The target is probable 5-formyltetrahydrofolate cyclo-ligase from Schizosaccharomyces.

Target sequence: MSLKKNQLRAILNSSLGKLADHIIDSQSISICKQVVELPEWKRCKNVCLYMNMPKKEVRTRCLIDVAFKEGKNVFIPKCIGSHVMEMYQVFEKTESLTINKWGIAEPNGESRKIMDDETDCELIIVPGVAFDEKLSRLGHGKGYYDNYISKYQSWALQKESRANMFKVGICLKEQILPNREIPMDTRDQKLDALVTPEKVIRNI

Starting binder, 76 residues: QSADELDDGPFNPKREWKLVIKRAAAEKGIPVDIKDPNLSMRAAVARIGDPQLEEHFVQVFGADFSDDDDDDDDDQ

Computed backbone of the complex, before any changes:
Amino acid sequence: MSLKKNQLRAILNSSLGKLADHIIDSQSISICKQVVELPEWKRCKNVCLYMNMPKKEVRTRCLIDVAFKEGKNVFIPKCIGSHVMEMYQVFEKTESLTINKWGIAEPNGESRKIMDDETDCELIIVPGVAFDEKLSRLGHGKGYYDNYISKYQSWALQKESRANMFKVGICLKEQILPNREIPMDTRDQKLDALVTPEKVIRNI
Amino acid sequence: QSADELDDGPFNPKREWKLVIKRAAAEKGIPVDIKDPNLSMRAAVARIGDPQLEEHFVQVFGADFSDDDDDDDDDQ
């Protein structure tokens, strides 16, 4: 019997809350190493990276640092409405981030966005509560990433020269469900790759 | 790519792991000074005593990681 999405979220939220910060950090470093070695990472100029919550997910400081050091354009989400977010460019030397009420750093909202003036999203790093080996992702239930990816896909279809968004999930070892499949609704987006501390899972 | 070039690149696993060790020591209340030239990363991880951290350290650096590989320049 498969579990419903909310039951899975409750189970994962409890187990992830028990992880020590240094364990999350050490796994996040191994994930960073594998992400920056992906061909899609190496060739992208524009990358969407999330700012992690204080706990219960892969931390992205290492990825953001590498992206800046490699001269990439880094775009960070800001929630601008119920279930709606945009990806704003941030800069290494500028204090362009504020901490929101959930403890997550956000852009100030004054820089260019993905989809402004033909600004493509070549690669998006996607968080989640749980992942499976079939490249399904379970989010927190607000649909921010699924809605954003769908919005980008519709925008990109208007002009064939726009870059395809490559979708990479990153997950802690405790977030992967090897013997279960995440239930997928019609609006849920599949990933193109999943990076765990131990390996990369991607379509053949 | 040579290992020397990777150590100078935008991603440096030794530098990142020093931060992990510092946080782990603080969380467990264990006195570890990551700038101590007489304390290798391997010895620091062992002192912290977290089996998950030790296993991951070995996975990343290998069982025979050199305890003499110090890259802290602040001792001069």
């Amino acid at each position: 019997m498969s579990l419903k999405k909310n039951q899975l979220r409750a189970i994962l939220n409890s187990s992830l809350g028990k992880l020590a910060d240094h364990i999350i950090d050490s796994q996040s470093i191994s994930i960073c190493k594998q992400v920056v070695e992906l061909p899609e990472w190496k060739r992208c100029k524009n990358v969407c990276l999330y700012m992690n919550m204080p706990k219960k997910e892969v931390r992205t400081r290492c990825l953001i640092d590498v992206a800046f050091k490699e001269g990439k354009n880094v775009f960070i989400p800001k929630c601008i409405g119920s279930h709606v977010m945009e990806m704003y460019q941030v800069f290494e030397k500028t204090e362009s981030l504020t901490i929101n009420k959930w403890g997550i750093a956000e852009p100030n909202g004054e820089s260019r966005k993905i989809m402004d003036d033909e600004t493509d999203c070549e690669l998006i790093i996607v968080p989640g509560v749980a992942f499976d080996e079939k490249l399904s992702r379970l989010g927190h239930g607000k649909g921010y990433y699924d809605n954003y990816i769908s919005k980008y896909q519709s925008w990109a279809l208007q002009k064939e020269s726009r870059a395809n968004m490559f979708k990479v999930g990153i997950c802690l070892k405790e977030q992967i469900l090897p013997n279960r499949e995440i239930p997928m609704d019609t609006r849920d987006q599949k990933l193109d790759a999943l990076v765990t501390p131990e390996k990369v899972i991607r379509n053949i | 790519q040579s290992a020397d070039e990777l150590d100078d690149g935008p991603f440096n696993p030794k530098r990142e792991w020093k931060l992990v060790i510092k946080r782990a020591a603080a969380e467990k209340g264990i006195p570890v000074d990551i700038k101590d030239p007489n304390l290798s990363m391997r010895a620091a991880v062992a002192r912290i005593g977290d089996p998950q951290l030790e296993e991951h350290f070995v996975q990343v650096f290998g069982a025979d990681f050199s305890d003499d590989d110090d890259d802290d320049d602040d001792d001069q």

Every structure and every binding effect reported here was computed; none was measured in a laboratory.

## Variant 1: Glu16Ala + Val20Tyr + Arg23His

The starting design served as the first template, the running best against which each variant was compared. Three mutations were made along one face of binder helix 1. In the template, Glu16 packed against target residues Ile29 and Cys62 and formed a salt bridge with Arg61, although target Asp65, also negative, lay close by. Val20 packed on Asp25 and Ser26. Arg23 contacted Asp21, His22 and Asp25, with a salt bridge to Asp25.

Together, the mutations were predicted to impair binding severely, and the template was kept. The model could not place the variant with confidence, so no new contacts can be described. Both salt-bridging side chains had been replaced, which may have contributed, but the three effects cannot be separated.

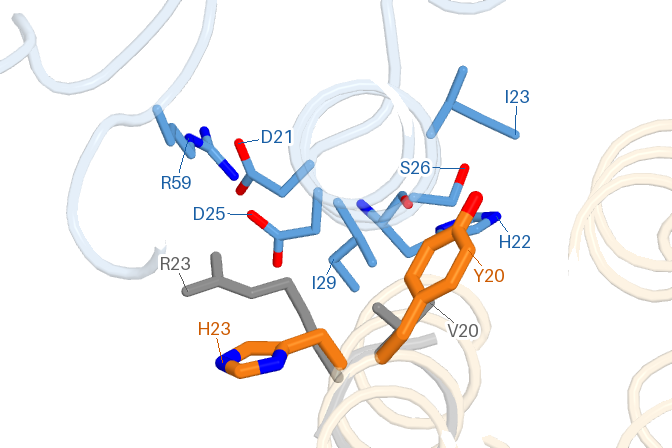
Close-up of Arg23His and Val20Tyr laid onto the earlier design's pose, with the old side chains in gray, the new ones in orange and target residues, including His22, Asp25 and Ser26, in blue. These views use one predicted model apiece and draw its polar contacts as dashes; the description keeps to bonds found in a majority of the models.

## Variant 2: Arg23Glu

This single mutation reversed the charge at position 23 of helix 1. The template's Arg23 packed on target residues Asp21, His22 and Asp25 and paired with the negative charge of Asp25, while sitting near the like-charged Arg59.

A large loss of binding was expected from the change, and Arg23 was retained. No reliable interface was modelled for the variant. The likely reason is electrostatic: glutamate cannot form the salt bridge with Asp25 and instead brings a second negative charge towards it.

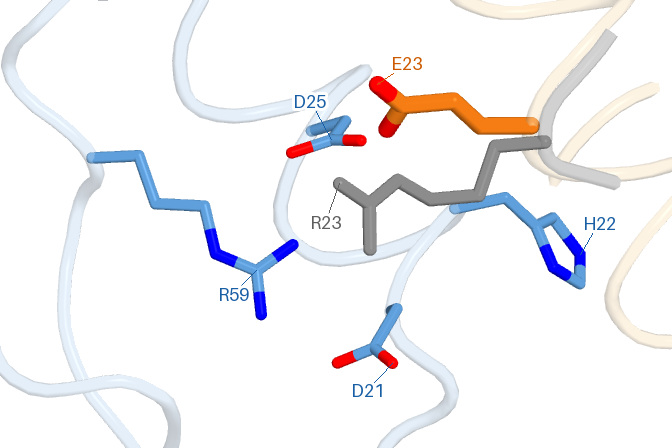
Close-up of Arg23Glu laid onto the earlier design's pose, with target residues Asp21, His22, Asp25 and Arg59.

## Variant 3: Phe11Leu

Phe11 lies in the binder loop ahead of helix 1. In the template it packed against five target residues: Ile29, Cys32, Lys33, Cys62 and Val66. The mutation kept the side chain hydrophobic but replaced its aromatic ring with a smaller, branched chain.

The variant was predicted to bind far less well, so the template again stood. Its position on the target could not be modelled confidently. Leucine probably filled this largely nonpolar contact area less completely than phenylalanine.

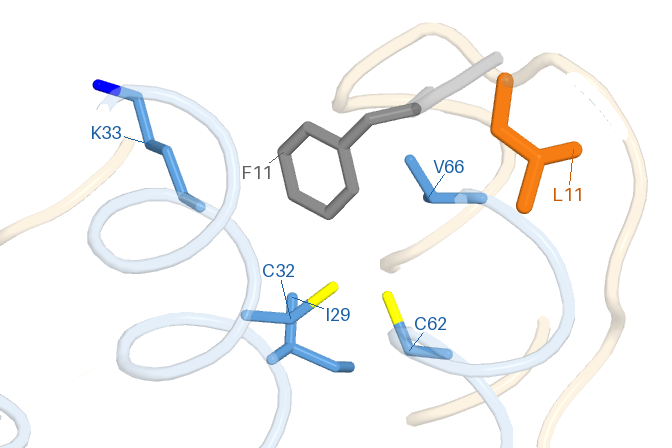
Close-up of Phe11Leu laid onto the earlier design's pose, with target residues Ile29, Cys32, Lys33, Cys62 and Val66.

## Variant 4: Leu53Phe

Position 53 is in binder helix 3, where the template's leucine packed on target His22 alone. Here the mutation ran the other way, from leucine to the larger, aromatic phenylalanine.

The change was predicted to improve binding, and Phe53 was carried forward in a new template. In the model, Phe53 packed on Ile23 and Ser26 as well as His22, and the neighbouring Asp50 gained packing on His22. Some helix 1 contacts disappeared: Val20 with Ser26, and Arg23 with Asp21 and His22. The broader reach of the larger ring plausibly outweighed those losses.

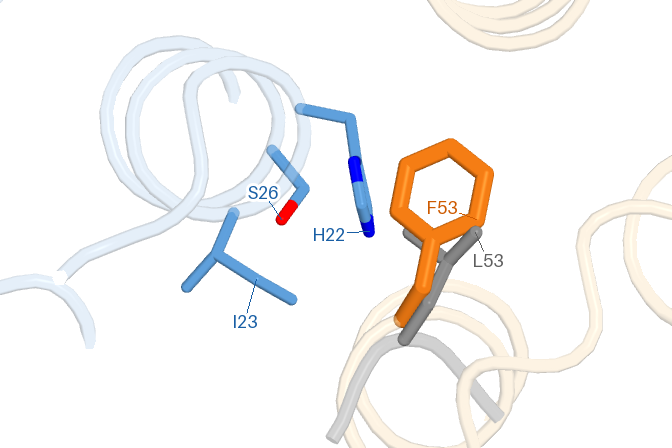
Close-up of Leu53Phe, with target residues His22, Ile23 and Ser26.

## Variant 5: Arg15Tyr + Glu16Arg + Ala24Val

All three mutations fell in helix 1. Arg15 had no favorable contact in the template and sat near target Lys69, which carries the same charge. Glu16 still packed on Ile29 and Cys62 and held its salt bridge with Arg61. Ala24 packed on His22.

The combination was expected to hurt binding badly, and none of it was adopted. The modelling yielded no dependable pose. Glu16Arg is a reasonable suspect, since it would place a positive charge near Arg61 where a negative one had been, but the other two mutations may also have contributed.

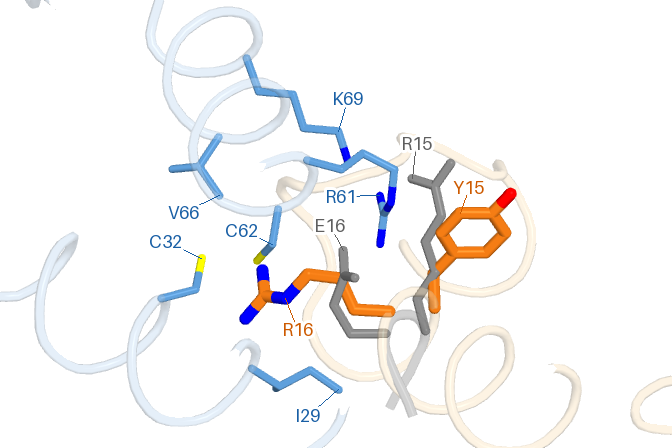
Close-up of Glu16Arg and Arg15Tyr laid onto the earlier design's pose, with target residues including Arg61, Cys62 and Lys69.

## Variant 6: Phe11Leu

The same loop mutation was repeated, now in the template carrying Phe53. Phe11 had meanwhile added Val36 to its earlier partners on the target, Ile29, Cys32, Lys33, Cys62 and Val66.

Once more, leucine was predicted to impair binding by a wide margin, and Phe11 remained. The variant could not be positioned confidently. The new phenylalanine in helix 3 therefore did not compensate for the change at position 11, which fits the idea that the ring's size matters there.

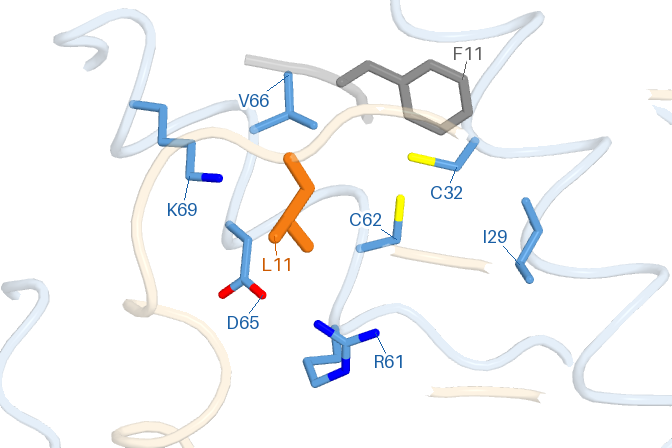
Close-up of Phe11Leu laid onto the earlier design's pose, with target residues including Ile29, Cys32, Cys62 and Val66.

## Variant 7: Trp17Val + Asp50Leu + Phe53Met

These mutations spanned three parts of the binder. Trp17 in helix 1 packed on target Ser26 and Ile29. Asp50, in the loop before helix 3, hydrogen-bonded to His22 and packed on it. Phe53 covered His22, Ile23 and Ser26.

Predicted binding fell sharply, and the template was unchanged. With no trustworthy interface in the model, the loss cannot be assigned to one site. The set removed two aromatic rings and a charged hydrogen-bonding group, any of which may have mattered.

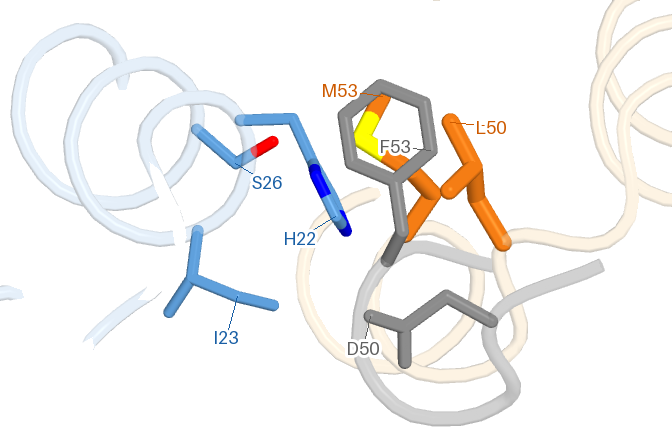
Close-up of Phe53Met and Asp50Leu, with target residues His22, Ile23 and Ser26.

## Variant 8: Glu16Ile

Here position 16 was changed alone. The template's Glu16 combined packing on Ile29 and Cys62 with a salt bridge to Arg61, at the cost of lying near Asp65. Isoleucine is hydrophobic and uncharged.

The mutation was predicted to weaken binding greatly, and Glu16 was kept. No confident placement emerged. Isoleucine could in principle still pack on nonpolar neighbours, so the loss of the charge that paired with Arg61 is the likelier cause.

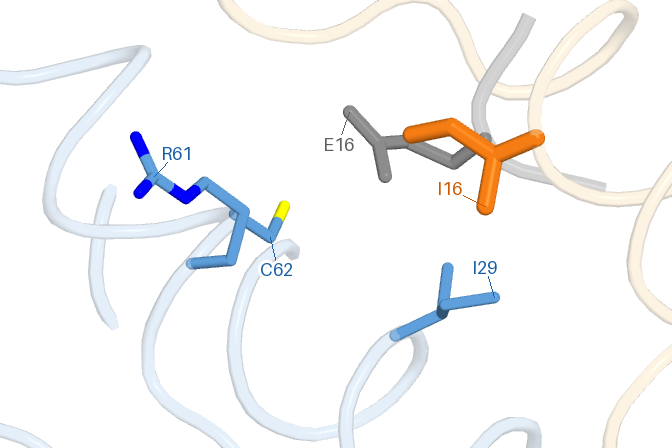
Close-up of Glu16Ile, with target residues Ile29, Arg61 and Cys62.

## Variant 9: Phe11Leu + Glu16Ser + Asp50His

This variant combined the loop mutation at position 11 with changes at two polar sites. In the template, Phe11 packed across Ile29, Cys32, Lys33, Val36, Cys62 and Val66; Glu16 bridged to Arg61; and Asp50 both packed on and hydrogen-bonded to His22.

Binding was expected to suffer heavily, leaving the template in place. The model offered no firm pose. Phe11Leu had given a similar result alone, so it could account for much of this one; what serine and histidine added is unknown.

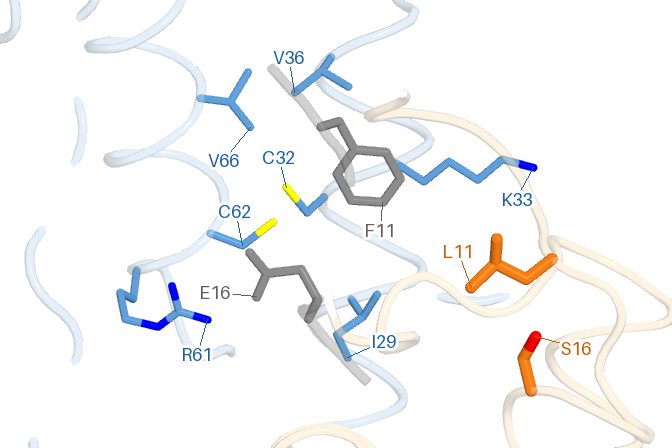
Close-up of Phe11Leu and Glu16Ser laid onto the earlier design's pose, with target residues including Ile29, Arg61, Cys62 and Val66.

## Variant 10: Glu16Gln + Phe53Leu + Gln59Ala

Glu16 was replaced by its uncharged near-equivalent, while position 53 returned to the leucine of the starting design. Before the change, Glu16 held Arg61 and Phe53 packed on His22, Ile23 and Ser26. Gln59, in helix 3, had no lasting contact with the target.

The outcome was a large predicted loss, and the template stayed as it was. Again the variant lacked a confident pose. Glutamine is close to glutamate in size but has no charge to pair with Arg61, a plausible contributor, though the three mutations were not separated.

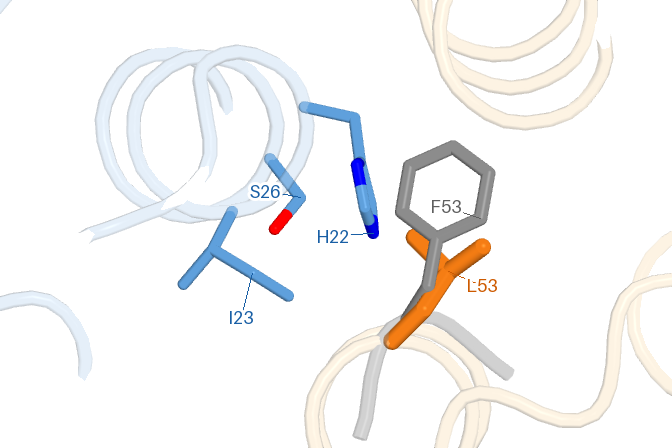
Close-up of Phe53Leu, with target residues His22, Ile23 and Ser26.

## Variant 11: Asp50Val

This variant changed only the loop residue ahead of helix 3. Asp50 hydrogen-bonded to target His22 and also packed on it. Valine is similar in size, but nonpolar.

The mutation was predicted to impair binding severely, so Asp50 was retained. No interface could be modelled with confidence. Valine's side chain cannot form a hydrogen bond, and losing the one to His22 probably explains at least part of the effect.

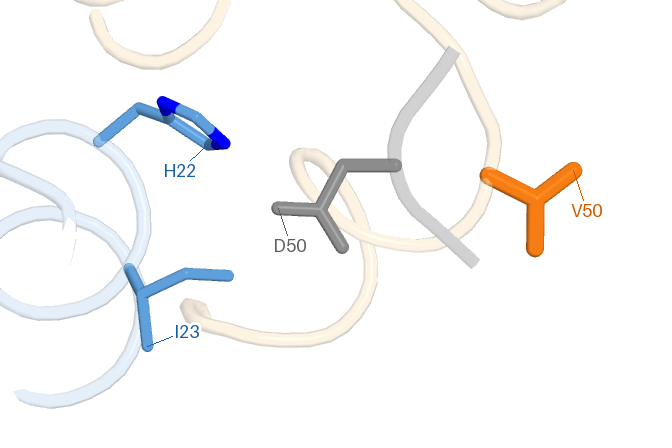
Close-up of Asp50Val laid onto the earlier design's pose, with target residues His22 and Ile23.

## Variant 12: His56Asn

His56 sits in helix 3, one turn beyond Phe53. In the template it hydrogen-bonded to target Ser26 and packed on Ser26 and Ile23. Asparagine is smaller but still polar.

This mutation was predicted to improve binding, and Asn56 joined Phe53 in the template. The modelled asparagine kept both the hydrogen bond and the packing on Ser26 but lost the contact with Ile23. The contacts alone do not explain the gain; they show only that a smaller polar residue could preserve the link to Ser26.

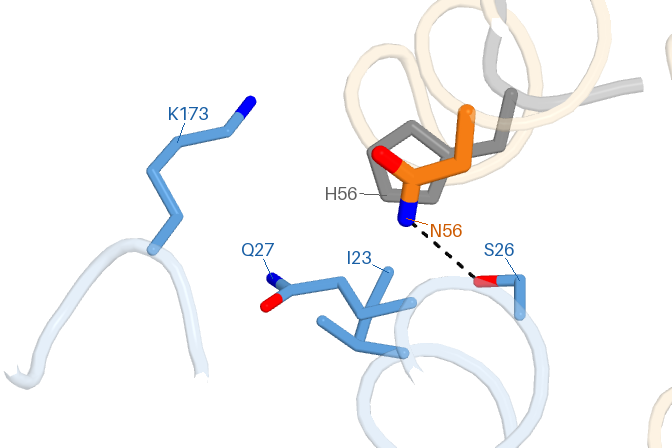
Close-up of His56Asn, with target residues Ile23, Ser26, Gln27 and Lys173.

## Variant 13: Glu55Arg

Glu55, also in helix 3, lay at the fringe of the interface, with only a faint contact to target Lys173. The mutation swapped its negative charge for a positive one.

Binding was predicted to be much weaker, and the template kept Glu55. The variant had no reliable pose. Placing arginine near a lysine is unfavorable in charge, but so marginal a contact hardly accounts for a loss of this size.

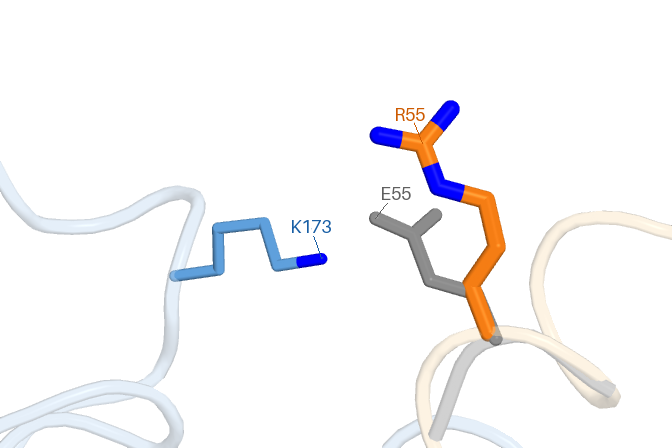
Close-up of Glu55Arg laid onto the earlier design's pose, with target residue Lys173.

## Variant 14: Trp17Phe + Glu55Arg + Gln59Leu

Glu55Arg was tried again, this time with two partners. Trp17 packed on target Ser26 and Ile29, Glu55 only grazed Lys173, and Gln59 made weak contact with Ser30, Pro197 and Glu198.

The three mutations together were predicted to improve binding, and all were carried forward. Phe17 kept the contacts of Trp17, and Leu59 now packed firmly on Pro197 and Glu198. Arg55 lay near the like-charged Lys173. Elsewhere, Val20 gained His22 but lost Ile29, Val60 gained Ile29, and Phe11 lost Cys62. The nonpolar Leu59 may have helped through its packing on Pro197, but no single mutation can be credited.

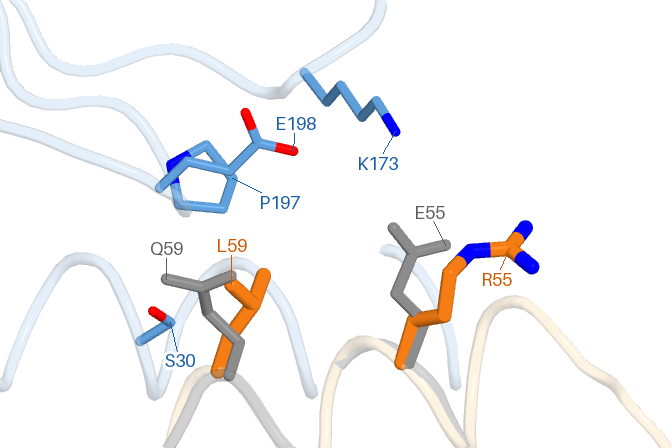
Close-up of Gln59Leu and Glu55Arg, with target residues Ser30, Lys173, Pro197 and Glu198.

## Variant 15: Val20Ile + Ala24Leu + Leu59Phe

Each mutation enlarged a hydrophobic side chain. In the updated template, Val20 packed on target His22 and Asp25, Ala24 on His22, and Leu59 on Pro197 and Glu198.

The set was expected to reduce binding drastically, and the smaller residues were retained. The model did not settle on a confident pose. Crowding from the added bulk is a possible cause, although the site or sites responsible cannot be identified.

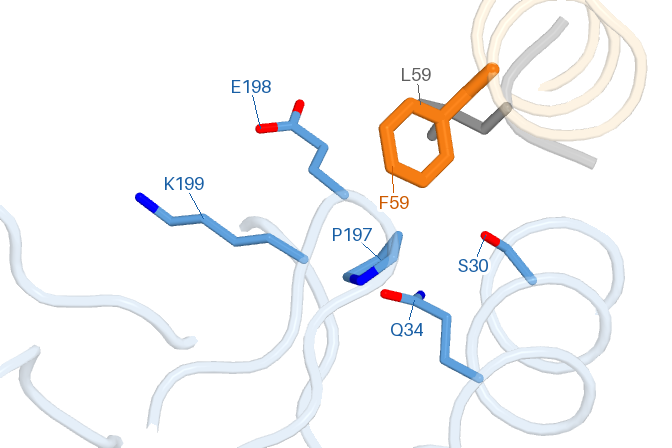
Close-up of Leu59Phe laid onto the earlier design's pose, with target residues including Ser30, Pro197 and Glu198.

## Variant 16: Lys28Leu

Lys28 is near the end of helix 1, where it made only slight contact with target His22. Leucine removed its positive charge.

Predicted binding was essentially unchanged, and Lys28 stayed in the template. Leu28 touched His22 just as lightly. Phe11 regained Cys62 while Glu16 lost it, a small exchange within the same area. The near-neutral result probably reflects how little residue 28 contributed in either form.

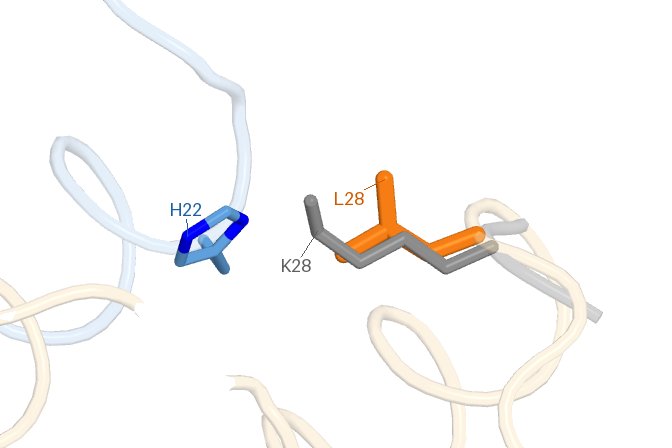
Close-up of Lys28Leu, with target residue His22.

## Final design

The best design overall was the template from variant 14, which combined Trp17Phe, Leu53Phe, Glu55Arg, His56Asn and Gln59Leu. It was predicted to bind far better than the starting design, with a confidently modelled interface.

Final binder: QSADELDDGPFNPKREFKLVIKRAAAEKGIPVDIKDPNLSMRAAVARIGDPQFERNFVLVFGADFSDDDDDDDDDQ

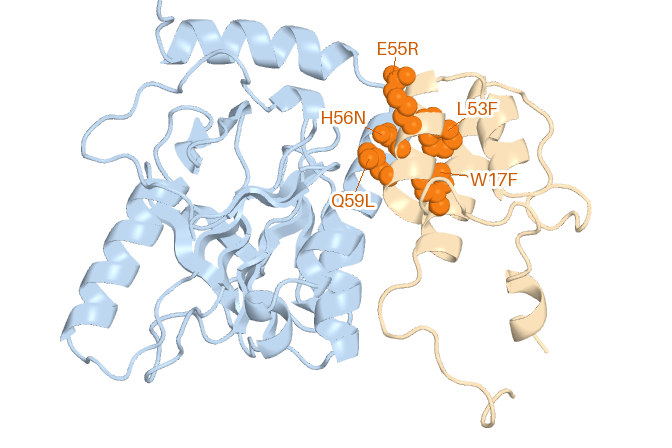
The whole final complex, with the target in pale blue, the binder in pale orange and the side chains that differ from the start as orange spheres.

## What this target wants from a binder

The predictions favor an aromatic residue at binder position 11, against the target patch around Cys32, Lys33 and Val66; leucine failed there twice on its own. They also favor matched charges along helix 1. Glu16 faces Arg61, and Arg23 faces Asp25. Isoleucine at 16 and glutamate at 23 were each predicted to be very harmful alone, and other replacements at these sites fared badly in combinations.

Around target His22 and Ser26, the predictions favor aspartate at 50, phenylalanine rather than leucine at 53, and asparagine rather than histidine at 56. Phenylalanine at 17 and leucine at 59 are supported only as part of a group. Arginine at 55 belonged to that group too, but was predicted to be harmful in an earlier template, so its value depends on context or remains doubtful.

The main things to avoid are losing the charge at 16 or 23, replacing Asp50 with a nonpolar residue, and trimming Phe11. Extra bulk at 20, 24 and 59 also looks risky, though it was tested only in combinations. Position 28 appears tolerant, at least of leucine, and offers little to gain from that change.